The starting design is a helical minibinder of 87 residues that rests its second and third helices against the target, a response regulator receiver protein from Geovibrionaceae. The structures and changes in binding described here are all computed, not measured.

Target sequence: MAYRILLAEDNEMEQSALKDIFTSEGYQVDSVSNGLFALDKVKDNEYHLIVTDLVMPVSDGIQFLYSLSSLDREIPVIVLTGYDNIENMLSAYQMGAIDVLYKPYDVDKLLDLCRKILENRI

Starting binder sequence: SILSVDYQAKEQKKQLKELLEQIREAGADTKIQEKIVANFVKNVNEAVKEKDPEKALKELKQTLDVLAPHFQHVIRKAEEKQAAEAQ

Here is the predicted structure of the unmutated complex.
Amino acid sequence: MAYRILLAEDNEMEQSALKDIFTSEGYQVDSVSNGLFALDKVKDNEYHLIVTDLVMPVSDGIQFLYSLSSLDREIPVIVLTGYDNIENMLSAYQMGAIDVLYKPYDVDKLLDLCRKILENRI
Amino acid sequence: SILSVDYQAKEQKKQLKELLEQIREAGADTKIQEKIVANFVKNVNEAVKEKDPEKALKELKQTLDVLAPHFQHVIRKAEEKQAAEAQ
Repeated sequence: MAYRILLAEDNEMEQSALKDIFTSEGYQVDSVSNGLFALDKVKDNEYHLIVTDLVMPVSDGIQFLYSLSSLDREIPVIVLTGYDNIENMLSAYQMGAIDVLYKPYDVDKLLDLCRKILENRI
Repeated sequence: SILSVDYQAKEQKKQLKELLEQIREAGADTKIQEKIVANFVKNVNEAVKEKDPEKALKELKQTLDVLAPHFQHVIRKAEEKQAAEAQ
């Protein structure tokens, strides 16, 4: 049974490329472009890992993380963030993100992190 | 000095296309990378037609900065496999 990843990213080119890369690694991937759709997906599906951007148009990633914490589901979350977001980074960790990567992130480091989290359930 | 939109678009497309060819020369399956490059080229070609093409290309550059190191990693892994098979 393959691990399922929810990818929340509003940059369509980056989203599509990451989805293809994760799929090529053997993951089942659902992708959404905002936090509201991400929350809907989590309510209707079981994911083993969430990879999310903090900045998205309709509902930002911080709001998504907060709403996620209220669902009594302990799904590991990796946050991708851009620019001088030290306040957002601290907020992401306080809301339960397991790791935060700055853009432009190293995709291979992200893939290694995903593997470690899913295989070791850290 | 500001580079022209056409020059920026050409350089972005060239960078990924050259990396794709290196993956192919290293003997790796390029199916996924070919799809990614085709989509990137399409998006760059559309970006130069936008009302603000410099903004659109700047956003694509951010994606390129994520993708290019990954393609380089794929090349390195393919070259390591080729070297191991030659032993």

On binder helix 2, I32, K35, I36, N39 and F40 follow the target helix that runs through M13, A17, D20, I21 and S24. Binder helix 3, from T63 to H73, meets the same helix and reaches across to the target's P104 and Y105 loop and to V107 and D108 just beyond it. Each variant is made from the running best and compared with it.

The first substitution is I36L, at a helix 2 residue that packs against target A17 and I21. Computed binding goes down sharply, and no reliable bound arrangement emerges. Leucine has the same volume but branches farther from the backbone, so shape probably matters here.

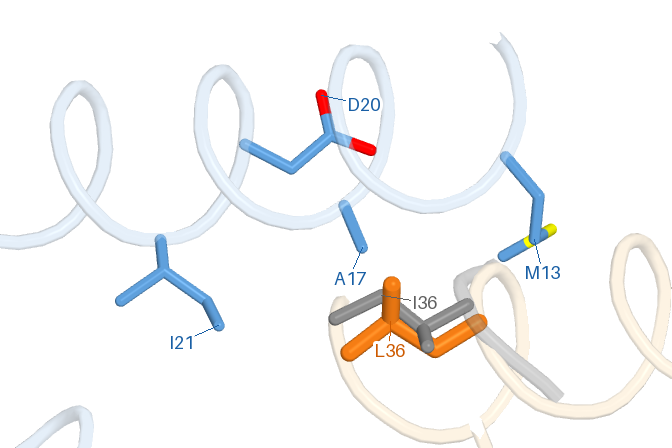
I36L laid onto the earlier pose, with the old side chain in gray, the new one in orange and target M13, A17, D20 and I21 in blue. Only one of the repeated predictions is pictured each time, with dashes for its possible hydrogen bonds; the text follows the consensus of the predictions, so the two can differ.

Q62F changes a helix 3 glutamine that has no steady contact with the target. Predicted affinity is much lower, and the binder cannot be placed with confidence. No lost contact explains this, though a bulky ring might crowd the edge of the interface.

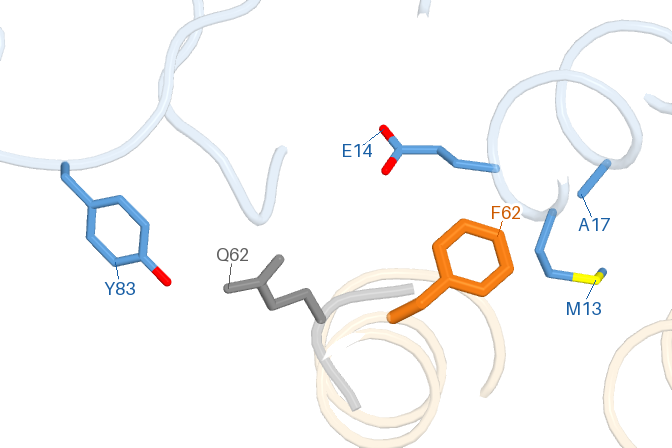
Q62F overlaid on the earlier pose, with target M13, E14, A17 and Y83.

Next along the helix, T63 hydrogen bonds to target N11 and lies against M13 and E14. With T63E, computed binding falls a long way. The pose becomes uncertain, plausibly because glutamate is too long for the site and brings negative charge close to target E14.

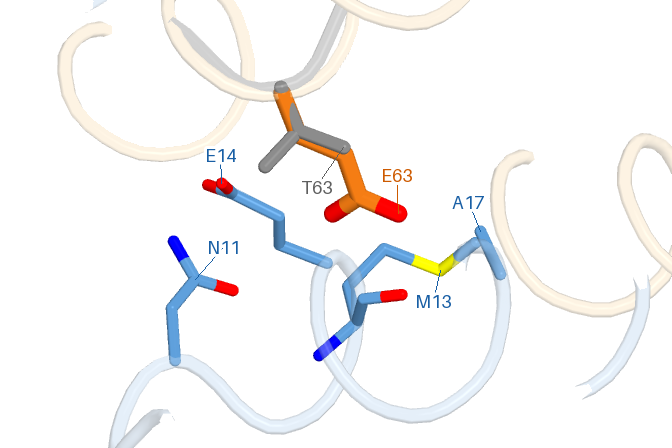
T63E on the earlier pose, beside target N11, M13, E14 and A17.

I32V removes a methyl group from a helix 2 residue touching target D20 and S24. Predicted affinity is much higher, and this variant becomes the running best. Valine touches the same residues, so the contacts do not explain the gain. The smaller side chain may let the helices settle together more easily.

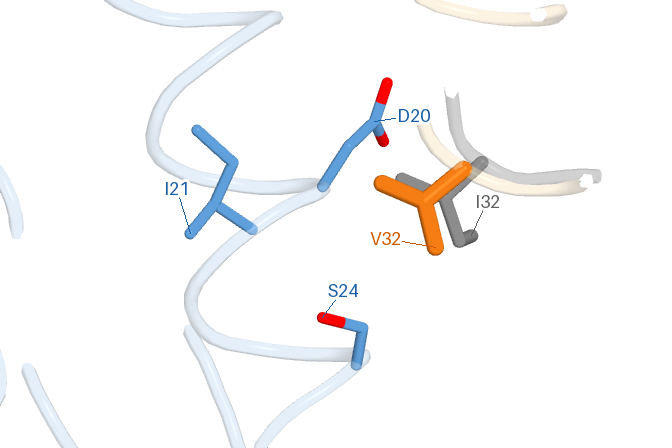
I32V with target D20, I21 and S24.

With V32 carried forward, T63R puts a long, positive side chain where threonine meets target N11, M13 and E14. Computed binding drops steeply, leaving no dependable pose. Since both charges fare badly, the likelier problem is excess length or the loss of threonine's hydrogen bond.

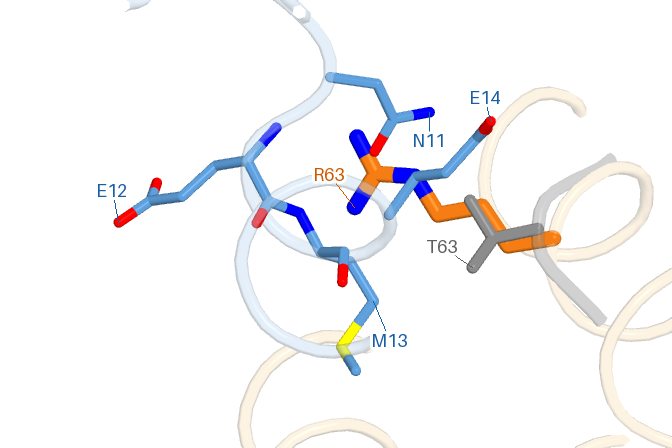
T63R superimposed on the earlier pose, with target N11, E12, M13 and E14.

H70N replaces a helix 3 histidine that rests on target I21 and V107 and hydrogen bonds to D108. The variant has far lower predicted affinity and no well-defined placement. Asparagine can form hydrogen bonds, but probably lacks the reach and ring surface to cover these nonpolar residues.

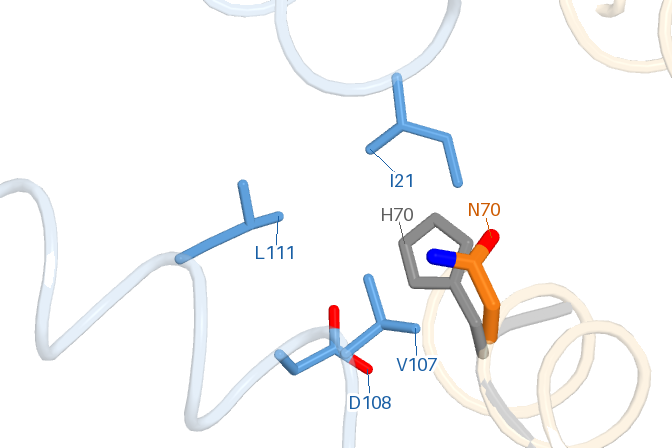
H70N on the earlier pose, with target I21, V107, D108 and L111.

H70Y puts a larger ring at the same site, facing target I21, V107 and D108. Computed binding again goes down by a wide margin, and the complex is unresolved. Taken with asparagine, this suggests that the site suits histidine's particular combination of size and polar ring atoms.

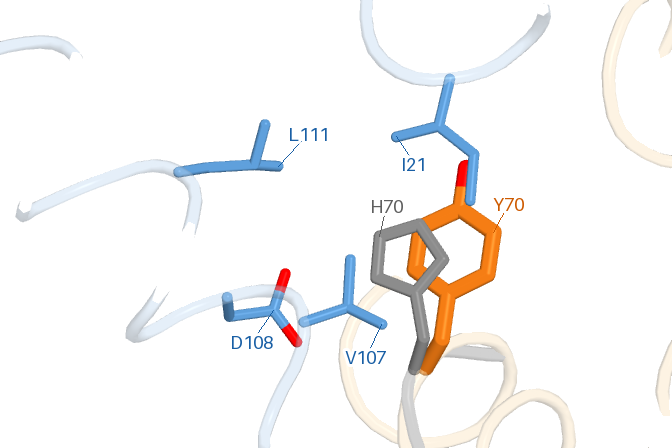
H70Y on the earlier pose, with target I21, V107, D108 and L111.

Binder D65 leans on P104 in the target loop. When D65P is introduced, predicted affinity is much lower. No trustworthy pose remains to inspect, but proline lacks a backbone amide hydrogen and may distort helix 3 amid its contacting residues.

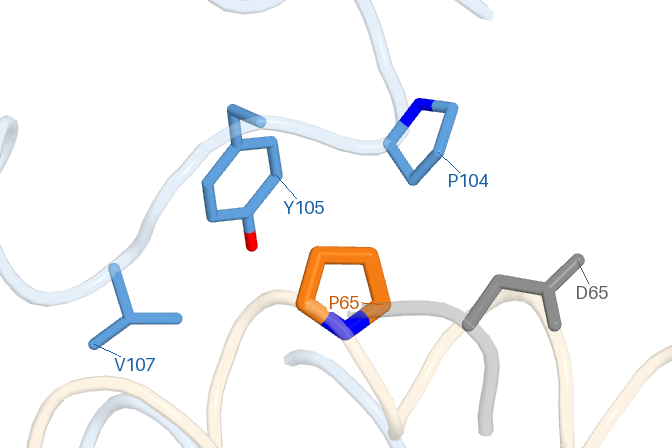
D65P overlaid on the earlier pose, near target P104, Y105 and V107.

I36S swaps the isoleucine over target A17 and I21 for a small polar residue. Computed binding goes down heavily, with no clear docking position. Serine likely leaves this nonpolar patch uncovered, and the earlier leucine result suggests that filling it takes shape as well as bulk.

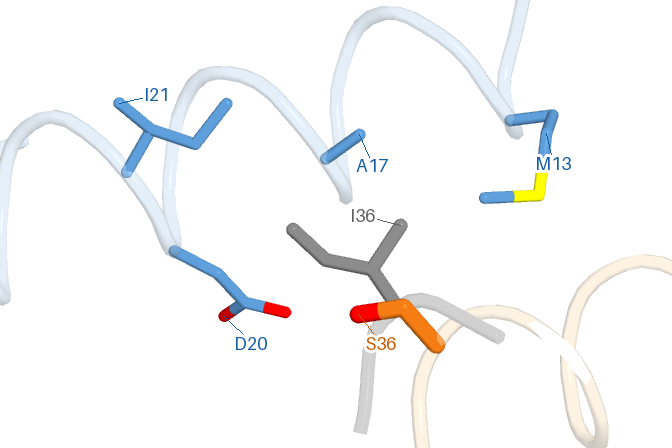
I36S laid onto the earlier pose, with target M13, A17, D20 and I21.

L67R alters the helix 3 leucine that touches target A17. Predicted affinity is far lower, and the binder's placement is uncertain. Arginine would probably bury a long, charged group where the helices pack closely around a small alanine.

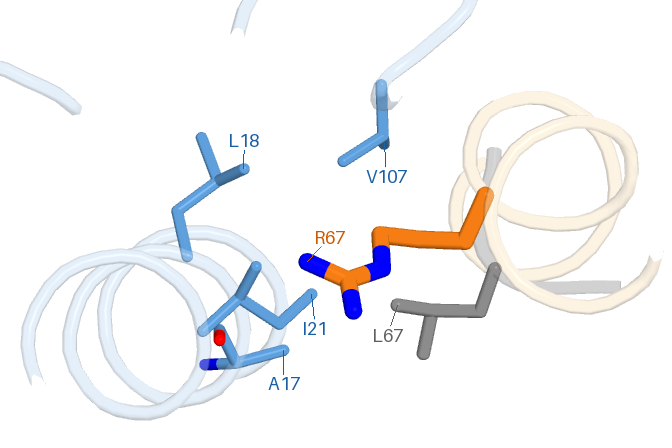
L67R on the earlier pose, with target A17, L18, I21 and V107.

In the running best, N39 on helix 2 contacts target M13 and hydrogen bonds to S16. With N39L, computed binding goes up, and L39 joins V32 in the running best. The leucine lies against target E12 and M13, and the pose shifts. Binder Q33 gains a hydrogen bond to target D20, while binder I36 now reaches target M13 and S16. In exchange, binder V32 leaves target S24, and binder K35 loses its packing and salt bridge with target D20. The gain may come from this reseating, or from leucine being more comfortable in a helix than asparagine.

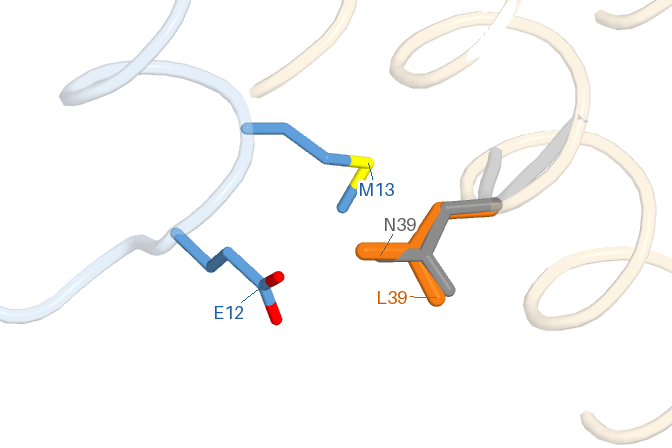
N39L with the old binder laid onto the new pose, beside target E12 and M13.

L39Q turns that leucine, against target E12 and M13, into a polar amide. Predicted affinity is essentially unchanged, and L39 stays. Glutamine keeps the contact with target M13 but not E12, and binder T63 loses its packing against M13. A hydrophobic residue therefore seems unnecessary here. Leucine and glutamine both favor helices more than asparagine does, which could account for both results.

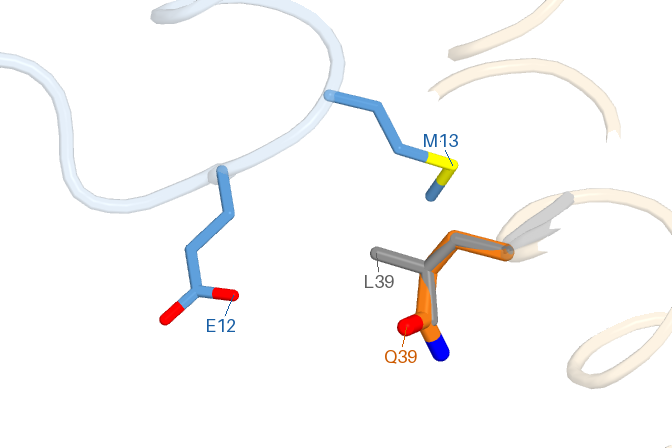
L39Q with target E12 and M13.

On helix 3, H73 now covers target I21 and V107 and hydrogen bonds to D108. H73S sends computed binding sharply down. Serine keeps the bond to D108 but loses the packing, and the binder moves, separating its Q33 from target D20 and its I36 from target M13 and S16. The ring appears to steady the interface in a way the hydrogen bond alone cannot.

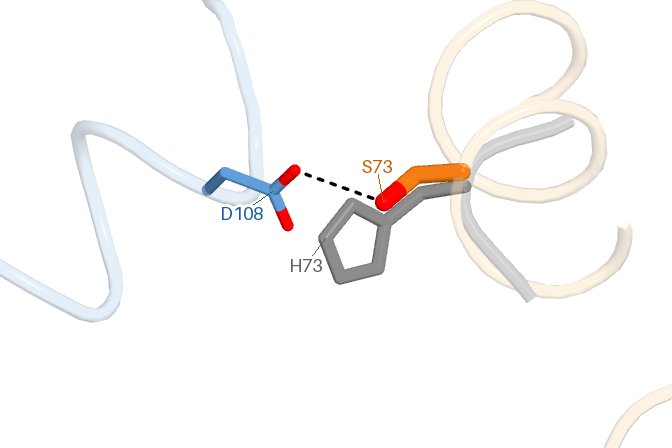
H73S with the old binder laid onto the new pose, beside target D108.

V66T exchanges a methyl for a hydroxyl on a helix 3 residue nestled among target E14, K103, P104 and Y105. Predicted affinity is lower. Threonine still touches E14 and K103 but no longer P104 or Y105. The shapes are similar, so polarity is the likely cost against those rings.

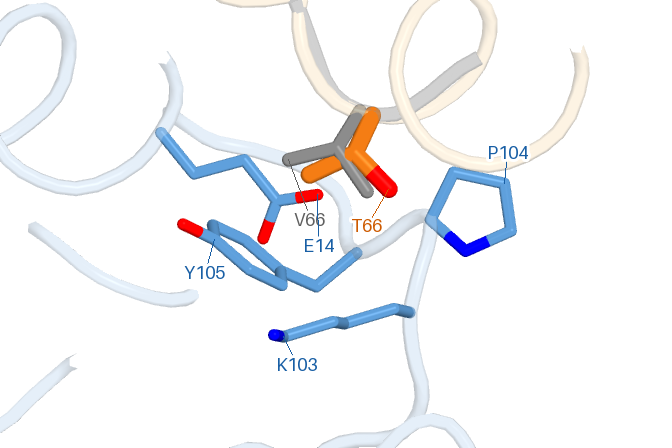
V66T with target E14, K103, P104 and Y105.

F40W enlarges the helix 2 aromatic ring that sits against target M13. There is a large fall in computed binding. Tryptophan still touches M13, so the contacts offer no explanation, although the wider ring may be hard to accommodate between the binder's helices.

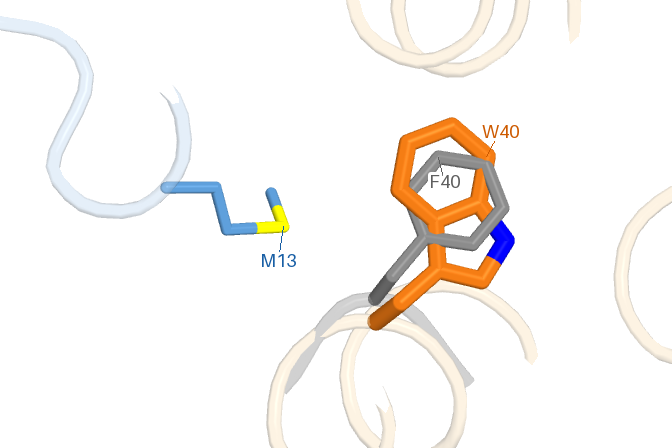
F40W with target M13.

T63R comes up again, now alongside V32 and L39, where the threonine bonds to target N11 and touches M13. Predicted affinity is once more far lower, with no credible pose. The shifted interface seems no better able to house a long, charged side chain here.

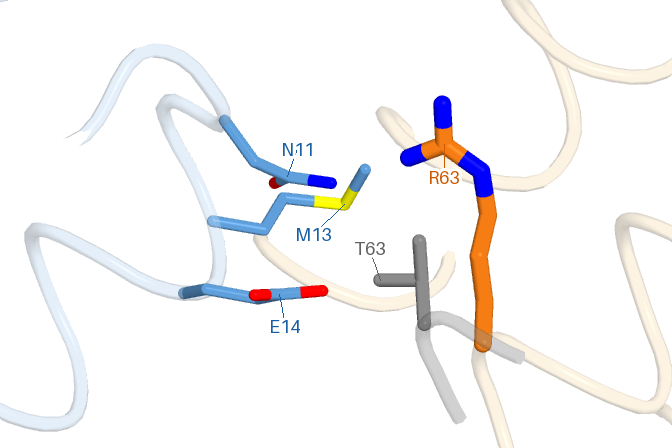
T63R overlaid on the earlier pose, with target N11, M13 and E14.

Q33L replaces the helix 2 glutamine that hydrogen bonds to target D20. Computed binding goes down greatly, and the bound arrangement is left in doubt. Leucine cannot donate that bond, and would probably set a nonpolar group beside a carboxylate that has already lost binder K35 as a partner.

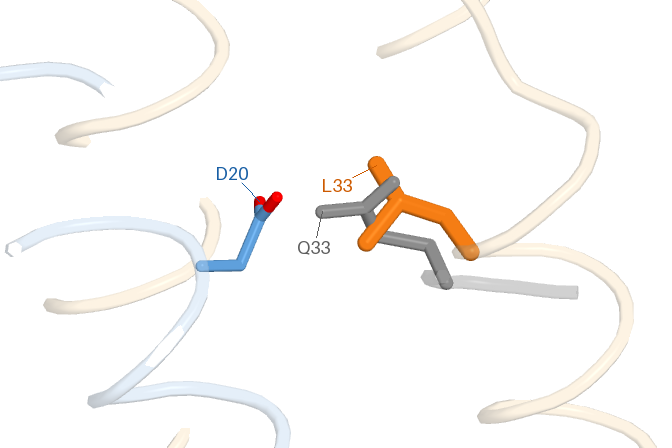
Q33L on the earlier pose, beside target D20.

F40L trades the phenylalanine against target M13 for a smaller aliphatic side chain. Predicted affinity is much lower, and the binder finds no convincing position. Methionine often packs well on aromatic rings, and with tryptophan also disfavored, this site appears to need a ring of phenylalanine's size.

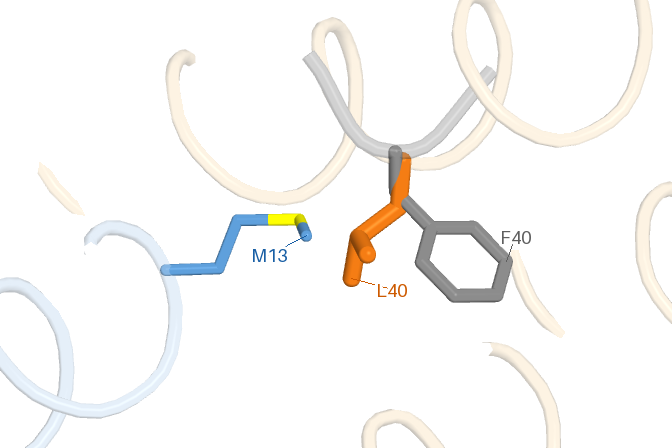
F40L on the earlier pose, beside target M13.

The best design overall carries I32V and N39L. Its predicted affinity is much higher than that of the start, and its interface is modelled with confidence.

Final binder sequence: SILSVDYQAKEQKKQLKELLEQIREAGADTKVQEKIVALFVKNVNEAVKEKDPEKALKELKQTLDVLAPHFQHVIRKAEEKQAAEAQ

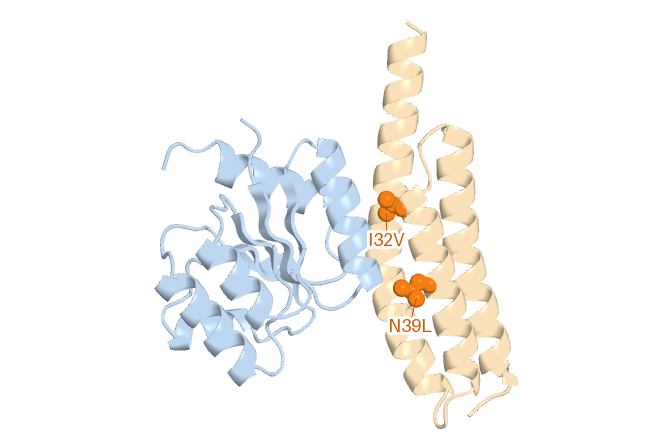
The whole final complex, with the target in pale blue, the binder in pale orange and the changed side chains V32 and L39 as orange spheres.

Against this target, the predictions favor closely fitted nonpolar side chains around M13 and A17. On the binder, that means isoleucine at 36, phenylalanine at 40 and leucine at 67, with a short threonine at 63 bonding to target N11. Near target D20, they favor a compact valine at 32 and a hydrogen-bonding glutamine at 33. Binder position 39 is more permissive, taking leucine or glutamine about equally well.

Along the rest of helix 3, the favored design sets nonpolar V66 against the target's K103 to Y105 loop and lays H70 and H73 over target I21 and V107. In the final model, these histidines hydrogen bond to target Y105 and D108, respectively. Binder R76 adds a salt bridge to D108, though no variant tests its contribution.

The predictions argue against long, charged residues at binder positions 63 and 67, proline at 65, phenylalanine at 62, and the tested replacements for either histidine. Even conservative swaps such as I36L, F40W and V66T lower computed binding, so the shape and polarity of each side chain deserve as much attention as its broad chemical class.